# Exploring substitutions in a nanobody against a bacterial oxidoreductase

The target was an oxidoreductase from Gammaproteobacteria.

Target sequence: MKLGIIGLGDIAQKAYLPYITQLAGVELVFSTRSSEVMKSLAQQYRISEVCSDYRELLKSGVDAVMIHAATSAHVQLAKFFLEKGVPTFVDKPLADNADDVDVLYELAISKGVPLYVALIAAIFPFTTSM

Starting nanobody, numbered sequentially along the chain: QVQLVESGGGLVRTGGSLRLSCAASGSLSGSYTFKWYRQAPGLQREWIATIYNHGATFYASSVEGRFTGSRENEETVYLYLNNLEPEDTAVYYCEVRDFLRFISYWGQGTQVTVSS

Backbone model:
Amino acid sequence: MKLGIIGLGDIAQKAYLPYITQLAGVELVFSTRSSEVMKSLAQQYRISEVCSDYRELLKSGVDAVMIHAATSAHVQLAKFFLEKGVPTFVDKPLADNADDVDVLYELAISKGVPLYVALIAAIFPFTTSM
Amino acid sequence: QVQLVESGGGLVRTGGSLRLSCAASGSLSGSYTFKWYRQAPGLQREWIATIYNHGATFYASSVEGRFTGSRENEETVYLYLNNLEPEDTAVYYCEVRDFLRFISYWGQGTQVTVSS
């Protein structure tokens, strides 16, 4: 499984990366606007693919994306990937207001695409090799 | 319990075209992503195209502009290979991912051979 990781904020660095980097059969592609943080974490976790533009994740063959950017960016990012039919995981809260939450879930339903608001470890209990 | 069968491979001259198909048999219930890969002799398996469920198709840079993926229906996808070169010689594989069950299914592959 190949996962696109968007944003490398404190929660991604402390809660997700140590866990998901140890999952068998999981490959990561990072996308963050901070080149220094990106290089440091990619080196620490030996990640082979990194990009600065989240739109390029789709050219890397990702199966799904995890959005760990600031809450103010969640709606834009989630809309982009959901419209492309990409399974999308977003750090809680999904959005700042109920109307935006409703828009995102309606989009996910219309595309038949999973939208999750939770830790990746809770959503992916098994590898694809099972 | 999904079985994938790739077909449409064969021998073709440089500059030629082929259409590969991937047909899933069994019960596909839900949202599925189809991916195309290839593996040349002595090389690692290479991702070449993704067909997202009810969404866009994306390509590796090595094939973009020459290969076109499309979905016929919930269980069948195509890969159109155009302007083939000898470096495109490989076994081509289809993968279906059931994201709700976290399960991947693979076909046995179809051989594409491009002669100069």
């Amino acid at each position: 499984m190949k996962l696109g990781i968007i944003g490398l904020g404190d929660i991604a660095q402390k809660a997700y990366l140590p866990y998901i980097t140890q999952l068998a059969g999981v490959e990561l592609v990072f996308s963050t606007r901070s080149s220094e943080v990106m290089k440091s974490l990619a080196q620490q976790y030996r990640i082979s693919e990194v990009c600065s533009d989240y739109r390029e994740l789709l050219k890397s063959g990702v199966d799904a994306v995890m959005i760990h950017a600031a809450t103010s960016a969640h709606v834009q990012l989630a809309k982009f990937f959901l419209e492309k039919g990409v399974p999308t995981f977003v750090d809680k809260p999904l959005a700042d207001n109920a109307d935006d939450v409703d828009v995102l879930y309606e989009l996910a339903i219309s595309k038949g695409v999973p939208l999750y608001v939770a830790l990746i470890a809770a959503i992916f209990p098994f590898t694809t090799s099972m | 319990q999904v079985q994938l069968v790739e077909s449409g491979g064969g021998l073709v001259r440089t500059g030629g075209s082929l259409r590969l198909s991937c047909a899933a048999s069994g019960s596909l219930s839900g949202s599925y992503t189809f991916k195309w890969y290839r593996q040349a002799p002595g090389l690692q398996r290479e991702w070449i195209a993704t067909i997202y469920n009810h969404g866009a198709t994306f390509y590796a840079s090595s094939v973009e502009g020459r290969f076109t993926g499309s979905r016929e229906n919930e269980e069948t996808v195509y890969l159109y290979l155009n302007n083939l070169e000898p470096e495109d010689t490989a076994v081509y594989y289809c993968e279906v991912r059931d994201f709700l069950r976290f399960i991947s299914y693979w076909g046995q592959g179809t051989q594409v051979t491009v002669s100069s």

All structures and binding effects described here were inferred by computation, and none was measured.

## 1. Candidate S31Y/H54E

In the starting binder, Ser31 hydrogen-bonded to the backbone of target Gly112, and His54 grazed target Lys111. For the S31Y/H54E variant, binding was expected to be weaker, so the starting design remained the incumbent.

Tyr31 hydrogen-bonded to the backbone of target Gly85 and lay against Pro87, Val113 and Pro114, while Glu54 met target Lys111. However, binder Asn53 and Ala56 lost their hydrogen bonds to the target backbone. Accommodating the new side chains may have cost more than their contacts returned.

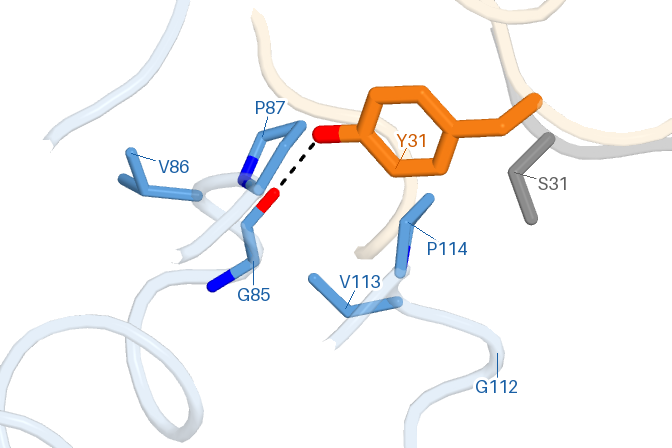
S31Y beside target Gly85, Pro87, Gly112 and Pro114, with the old side chain gray, the new one orange and target residues blue. Dashes in these pictures mark polar contacts in a single prediction; a bond that most other predictions lack is treated as absent in the text.

## 2. Candidate N53I/I103R

Binder Asn53 hydrogen-bonded to the backbone of target Gly112, whereas Ile103 had no lasting contact. With N53I/I103R, the modelled association with the target seemed to improve, and this candidate became the incumbent.

Ile53 nestled against target Gly85, Pro87 and Val113 and formed a backbone-to-backbone hydrogen bond with Gly85. Binder His54 gained a bond to the backbone of target Lys111, while Ala56 traded its bond to target Lys84 for packing. Arg103 only brushed target Ser129, so the fit of isoleucine to a nonpolar patch was the likelier explanation, although neither substitution was tested alone.

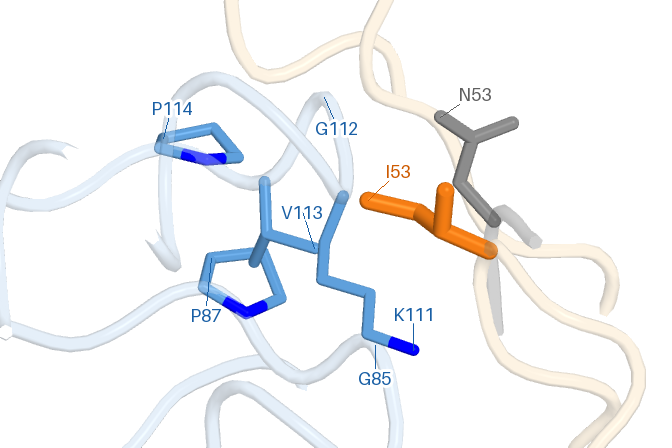
N53I among target Gly85, Pro87, Gly112 and Val113.

## 3. Candidate A56N/F58S

In the binder's CDR2 loop, Ala56 rested on target Lys84 and Phe58 on target Leu58. The A56N/F58S variant was predicted to show far weaker binding than the incumbent and was discarded.

No reliable bound arrangement emerged, leaving no new contacts to inspect. A small polar serine would plausibly cover the target's leucine poorly, but this pair could not separate the two effects.

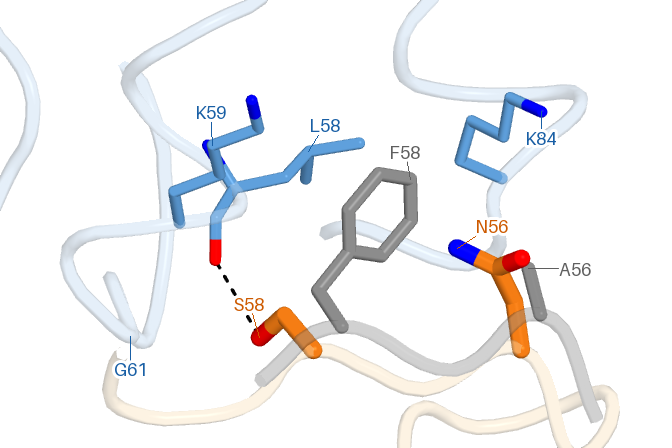
F58S and A56N near target Leu58, Lys59 and Lys84.

## 4. Candidate F58L/F102Y

Binder Phe58 covered target Leu58, and Phe102, in CDR3, lay against target Tyr116, Pro125 and Phe126. The F58L/F102Y change seemed to hurt predicted binding badly, and the incumbent stayed.

The binder could not be placed with confidence. Leucine preserved the hydrophobic character of position 58 but not its broad, flat ring, so shape may have mattered there. The added hydroxyl at position 102 could not be excluded as a cause from this candidate alone.

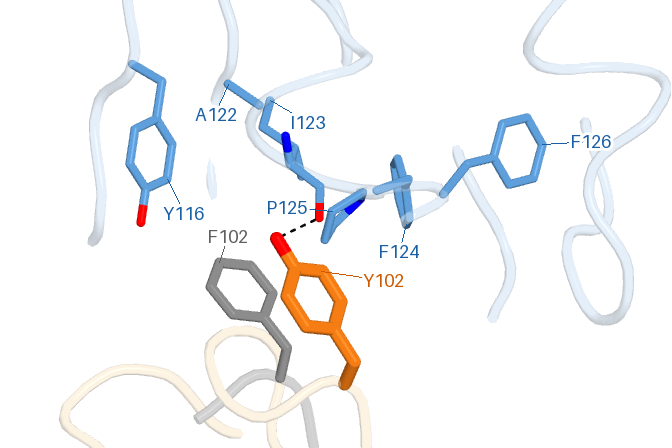
F102Y beside target Tyr116, Ala122, Pro125 and Phe126.

## 5. Candidate A56N/R97K

Binder Ala56 touched target Lys84, while Arg97 contacted target Met1 and formed a salt bridge with Asp63. Compared with the incumbent, the binder carrying A56N/R97K showed a gain in computed affinity, and both substitutions were kept.

Asn56 added a hydrogen bond to the backbone of target Lys84. Lys97 preserved the contacts of arginine, including the salt bridge, and also reached target Phe126. Either addition could have helped. The tolerance of Asn56 here pointed to F58S as the likelier problem in candidate 3.

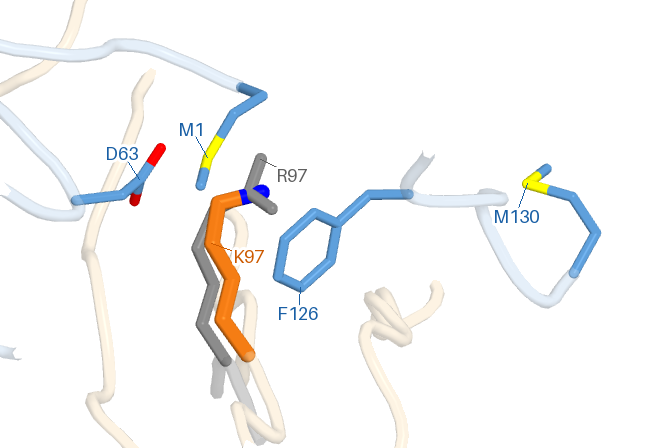
R97K with target Met1, Asp63, Phe126 and Met130.

## 6. Candidate Y52H/F99H

Binder Tyr52 sat against target Leu58, Gly85 and Val86 and hydrogen-bonded to the backbone of Val62. Binder Phe99 contacted target Met1, Asp63, Ala64, Pro87, Pro114 and Phe126, and its backbone bonded to Tyr116. For the Y52H/F99H variant, binding was expected to be much weaker than the incumbent's, and it was dropped.

The prediction gave no dependable complex. Histidine, smaller and more polar than either original residue, may have filled these largely nonpolar sites poorly.

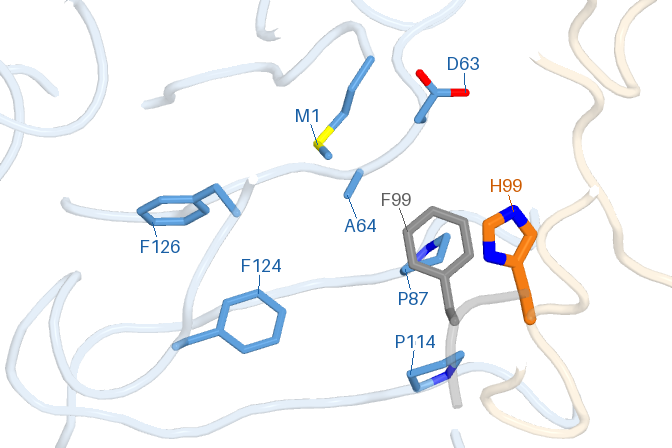
F99H amid target Met1, Asp63, Ala64, Pro87 and Pro114.

## 7. Candidate S31L/H54G/F99W/F102Y

In the incumbent, Ser31 touched target Pro114, and His54 leaned on target Lys111 and bonded to its backbone. Phe99 occupied the site around target Ala64 and Pro87, while Phe102 met target Phe89, Tyr116 and Phe126. With S31L/H54G/F99W/F102Y, the modelled association seemed to improve, and all four substitutions were carried forward.

Leu31 contacted target Gly112 and Pro114, whereas Gly54 made no persistent contact. Trp99 presented a larger ring to the same neighbors, though its backbone bond to target Tyr116 was gone. Tyr102 hydrogen-bonded to that tyrosine and lay against target Ala122, Pro125 and Phe126. Fuller nonpolar coverage and the new bond probably outweighed the losses, but no single substitution could be credited.

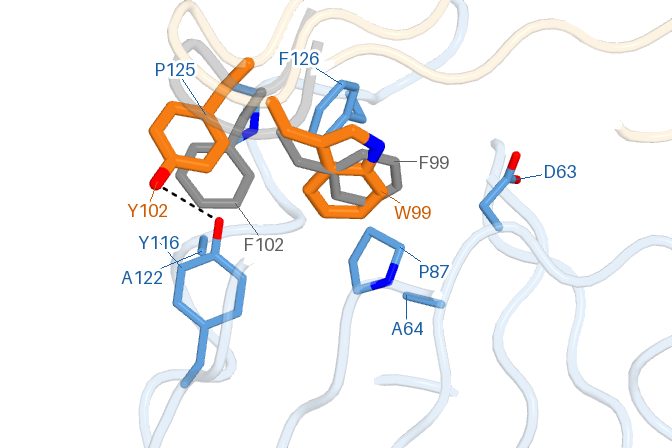
F99W and F102Y with target Ala64, Pro87, Tyr116, Pro125 and Phe126.

## 8. Candidate L31M/F58H

Binder Leu31 lay on target Gly112 and Pro114, and Phe58 spanned target Leu58 and Lys84. The L31M/F58H variant was predicted to bind far more weakly than the incumbent and was set aside.

Met31 kept the same partners, while His58 retained target Leu58 but lost Lys84. A more polar ring beside leucine may have been unfavorable, although the modest contact changes did not fully explain so large a drop.

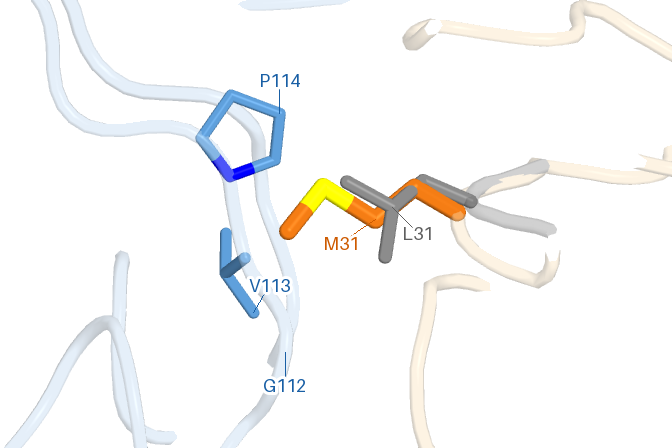
L31M beside target Gly112, Val113 and Pro114.

## 9. Candidate F58L/S104A

Binder Phe58 rested on target Leu58 and Lys84, whereas Ser104 only skimmed target Phe126 and Met130. The F58L/S104A change seemed to hurt computed binding severely, leaving the incumbent in place.

No trustworthy binding geometry was found. Leucine at binder position 58 had now fared badly alongside two different substitutions, strengthening the inference that the phenyl ring mattered.

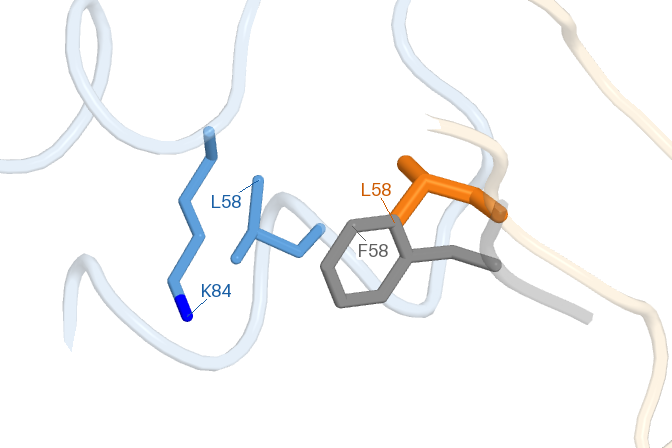
F58L with target Leu58 and Lys84.

## 10. Candidate Y52W/F58L

Binder Tyr52 and Phe58 both touched target Leu58, and Tyr52 also bonded to the backbone of target Val62. Relative to the incumbent, the binder carrying Y52W/F58L showed a large loss of predicted affinity and was rejected.

Its position on the target was uncertain. Tryptophan added bulk and removed the tyrosine hydroxyl, which could have disrupted the fit, but the presence of F58L prevented a separate verdict on it.

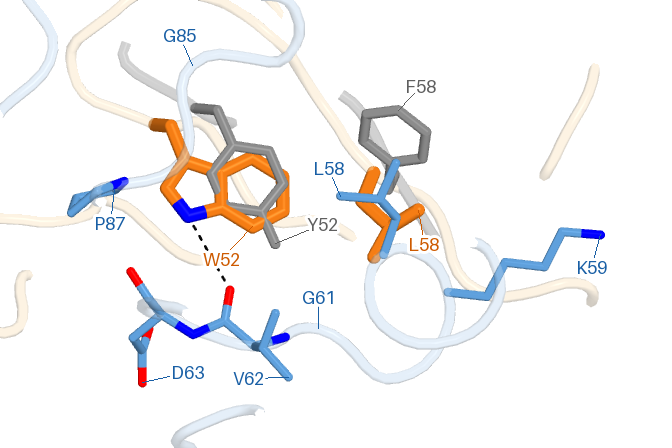
Y52W and F58L near target Leu58, Val62 and Gly85.

## 11. Candidate I53S/F58Y/K97I/Y102L

Binder Ile53 covered target Gly85, Pro87 and Val113, and Phe58 met target Leu58 and Lys84. Lys97 touched target Met1, Asp63 and Phe126, while Tyr102 bonded to target Tyr116. For the I53S/F58Y/K97I/Y102L variant, expected binding was far weaker than the incumbent's, and nothing was kept.

Ser53 exchanged its packing for a hydrogen bond to the backbone of target Gly112. Ile97 retained only target Asp63, and Leu102 scarcely reached the target. Tyr58 gained a bond to the backbone of target Lys84, and binder Glu64 a salt bridge with target Lys59, but these polar gains apparently could not replace the lost packing.

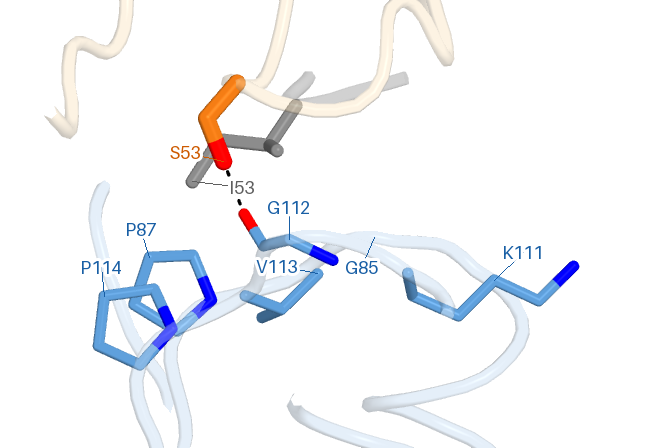
I53S near target Gly85, Pro87, Gly112 and Val113.

## 12. Candidate I53P/K97I/W99F/S104T

Binder Ile53 shared a backbone hydrogen bond with target Gly85. Lys97 and Trp99 both contacted target Met1, Asp63 and Phe126, and Ser104 lay at the interface's edge. With I53P/K97I/W99F/S104T, the modelled association seemed to deteriorate sharply, so the incumbent stood.

Pro53, lacking a backbone amide hydrogen, lost the bond and touched only target Pro87. Ile97 placed an uncharged side chain against target Asp63, Phe99 missed target Pro114 and Phe126, and Tyr102 lost its bond to target Tyr116. Thr104 just grazed target Met1. The losses probably accumulated across both loops.

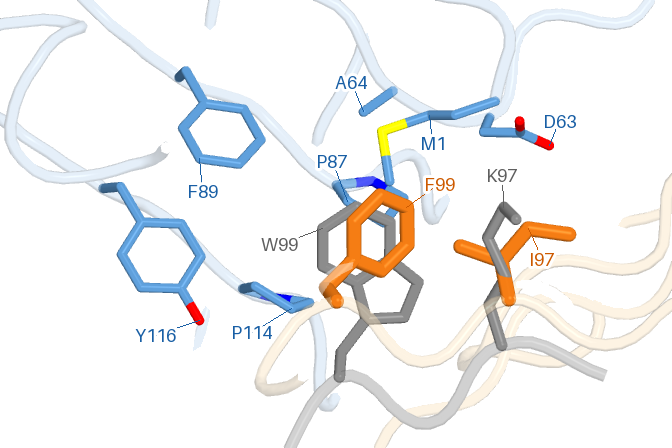
W99F and K97I with target Met1, Asp63, Ala64, Pro87 and Pro114.

## 13. Candidate Y52D/N56M/Y59F/S104N

Binder Tyr52 contacted target Leu58, Val62, Gly85 and Val86, and Asn56 leaned on target Lys84. Tyr59 brushed target Lys59, as Ser104 did target Phe126 and Met130. The Y52D/N56M/Y59F/S104N variant was predicted to show much weaker binding than the incumbent and was not retained.

No convincing complex emerged. A short, charged aspartate in a mostly nonpolar site near target Asp63 was a plausible cause, though the other substitutions may have contributed.

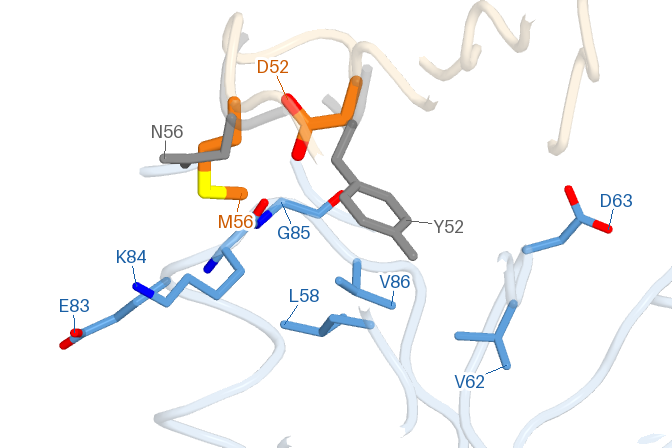
Y52D and N56M, overlaid on the earlier design's pose, near target Leu58, Val62, Asp63 and Lys84.

## 14. Candidate I53L/W99T

Binder Ile53 and Trp99 both lay against target Pro87, with the tryptophan also reaching Met1, Asp63, Ala64, Pro114 and Phe126. The I53L/W99T change seemed to hurt predicted binding greatly, and the incumbent remained.

Thr99 made no sustained contact, and Leu53 made only glancing ones, without the bond to target Gly85. Binder Lys35 and Lys97 also lost some packing. Threonine was probably too small for its site, and leucine's different branching may have suited position 53 less well.

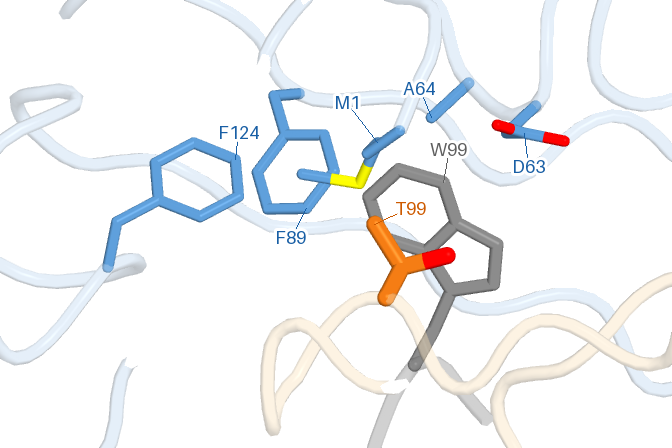
W99T, with the old binder overlaid on the new pose, near target Met1, Asp63, Ala64 and Phe89.

## 15. Candidate N56Y/D98T

Binder Asn56 rested on target Lys84, and Asp98 lightly touched target Phe126. Against the incumbent, the binder carrying N56Y/D98T showed a loss of computed affinity and was passed over.

Tyr56 still met target Lys84, while Thr98 had no stable contact. Binder Lys97 and Trp99 both lost target Phe126, and Lys97 also lost Met1. Asp98 may have helped position its neighbors, or the bulkier Tyr56 may have shifted the binder.

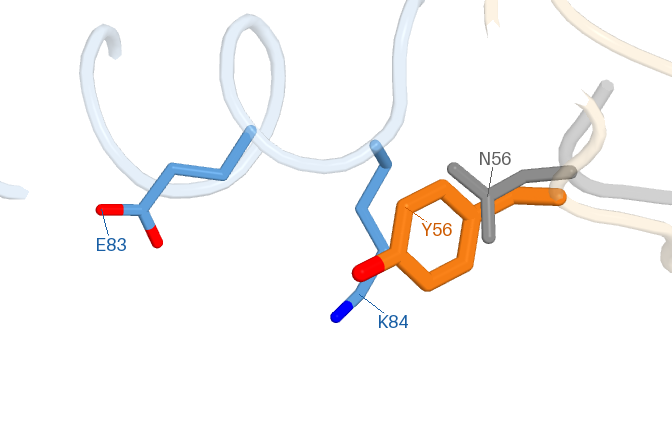
N56Y beside target Glu83 and Lys84.

## 16. Candidate Y52R/E95L

Binder Tyr52 sat against target Leu58, Gly85 and Val86, while Glu95 held a negative charge close to target Asp63. For the Y52R/E95L variant, binding was expected to be far weaker than the incumbent's, and neither substitution was adopted.

The bound arrangement was unresolved. Any relief of charge repulsion may have been overwhelmed by losing Tyr52, since every candidate that replaced it lacked a reliable placement.

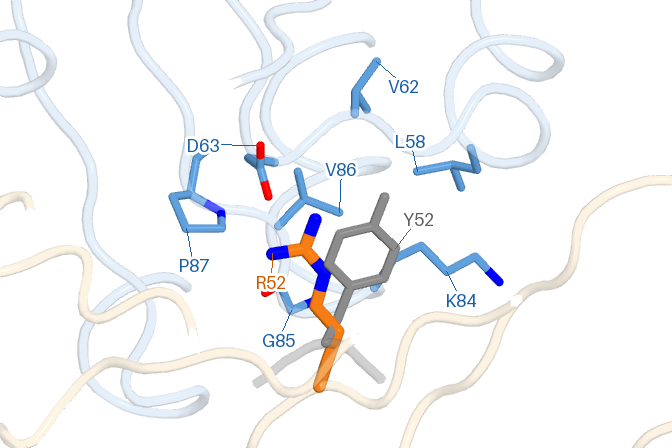
Y52R, overlaid on the earlier design's pose, near target Leu58, Val62, Gly85 and Val86.

## The final design and what the predictions favored

Candidate 7 was the best overall. It carried S31L/N53I/H54G/A56N/R97K/F99W/F102Y/I103R, with a confidently modelled interface and far better predicted binding than the start.

Final sequence: QVQLVESGGGLVRTGGSLRLSCAASGSLSGLYTFKWYRQAPGLQREWIATIYIGGNTFYASSVEGRFTGSRENEETVYLYLNNLEPEDTAVYYCEVKDWLRYRSYWGQGTQVTVSS

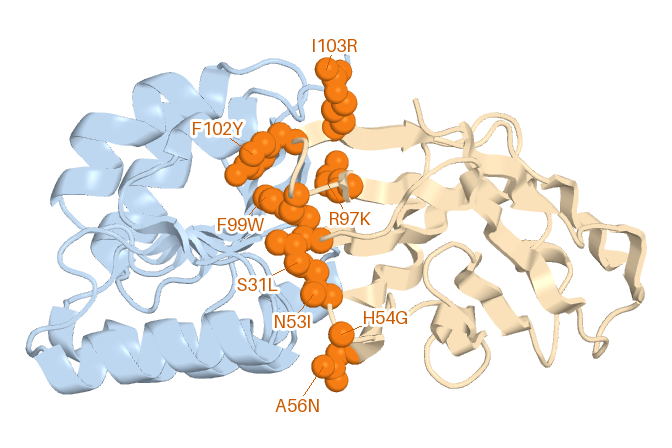
The final complex, with the target pale blue, the binder pale orange and side chains that differ from the start as orange spheres.

The predictions favored aromatic side chains at four binder positions: Tyr52 and Phe58 around target Leu58, Trp99 across target Ala64, Pro87 and Pro114, and Tyr102 against target Tyr116 and Phe126. Nonpolar Ile53 and Leu31 extended the coverage around target Pro87 and Pro114, with Ile53 also bonding backbone to backbone with target Gly85.

The favored design kept positive charge near target Asp63, where binder Lys35 formed a salt bridge and Lys97 lay alongside. Framework Trp47, never varied, covered target Lys59 through Gly61, and the compact Asn56 met target Lys84.

The predictions argued against replacing binder Tyr52 or Phe58, even with other aromatics, against small or polar residues at position 99, and against giving up Ile53 or the charge at position 97. Because substitutions always came in groups, these preferences remained inferences. Overall, new hydrogen bonds accompanied predicted gains when the surrounding nonpolar packing was preserved or extended.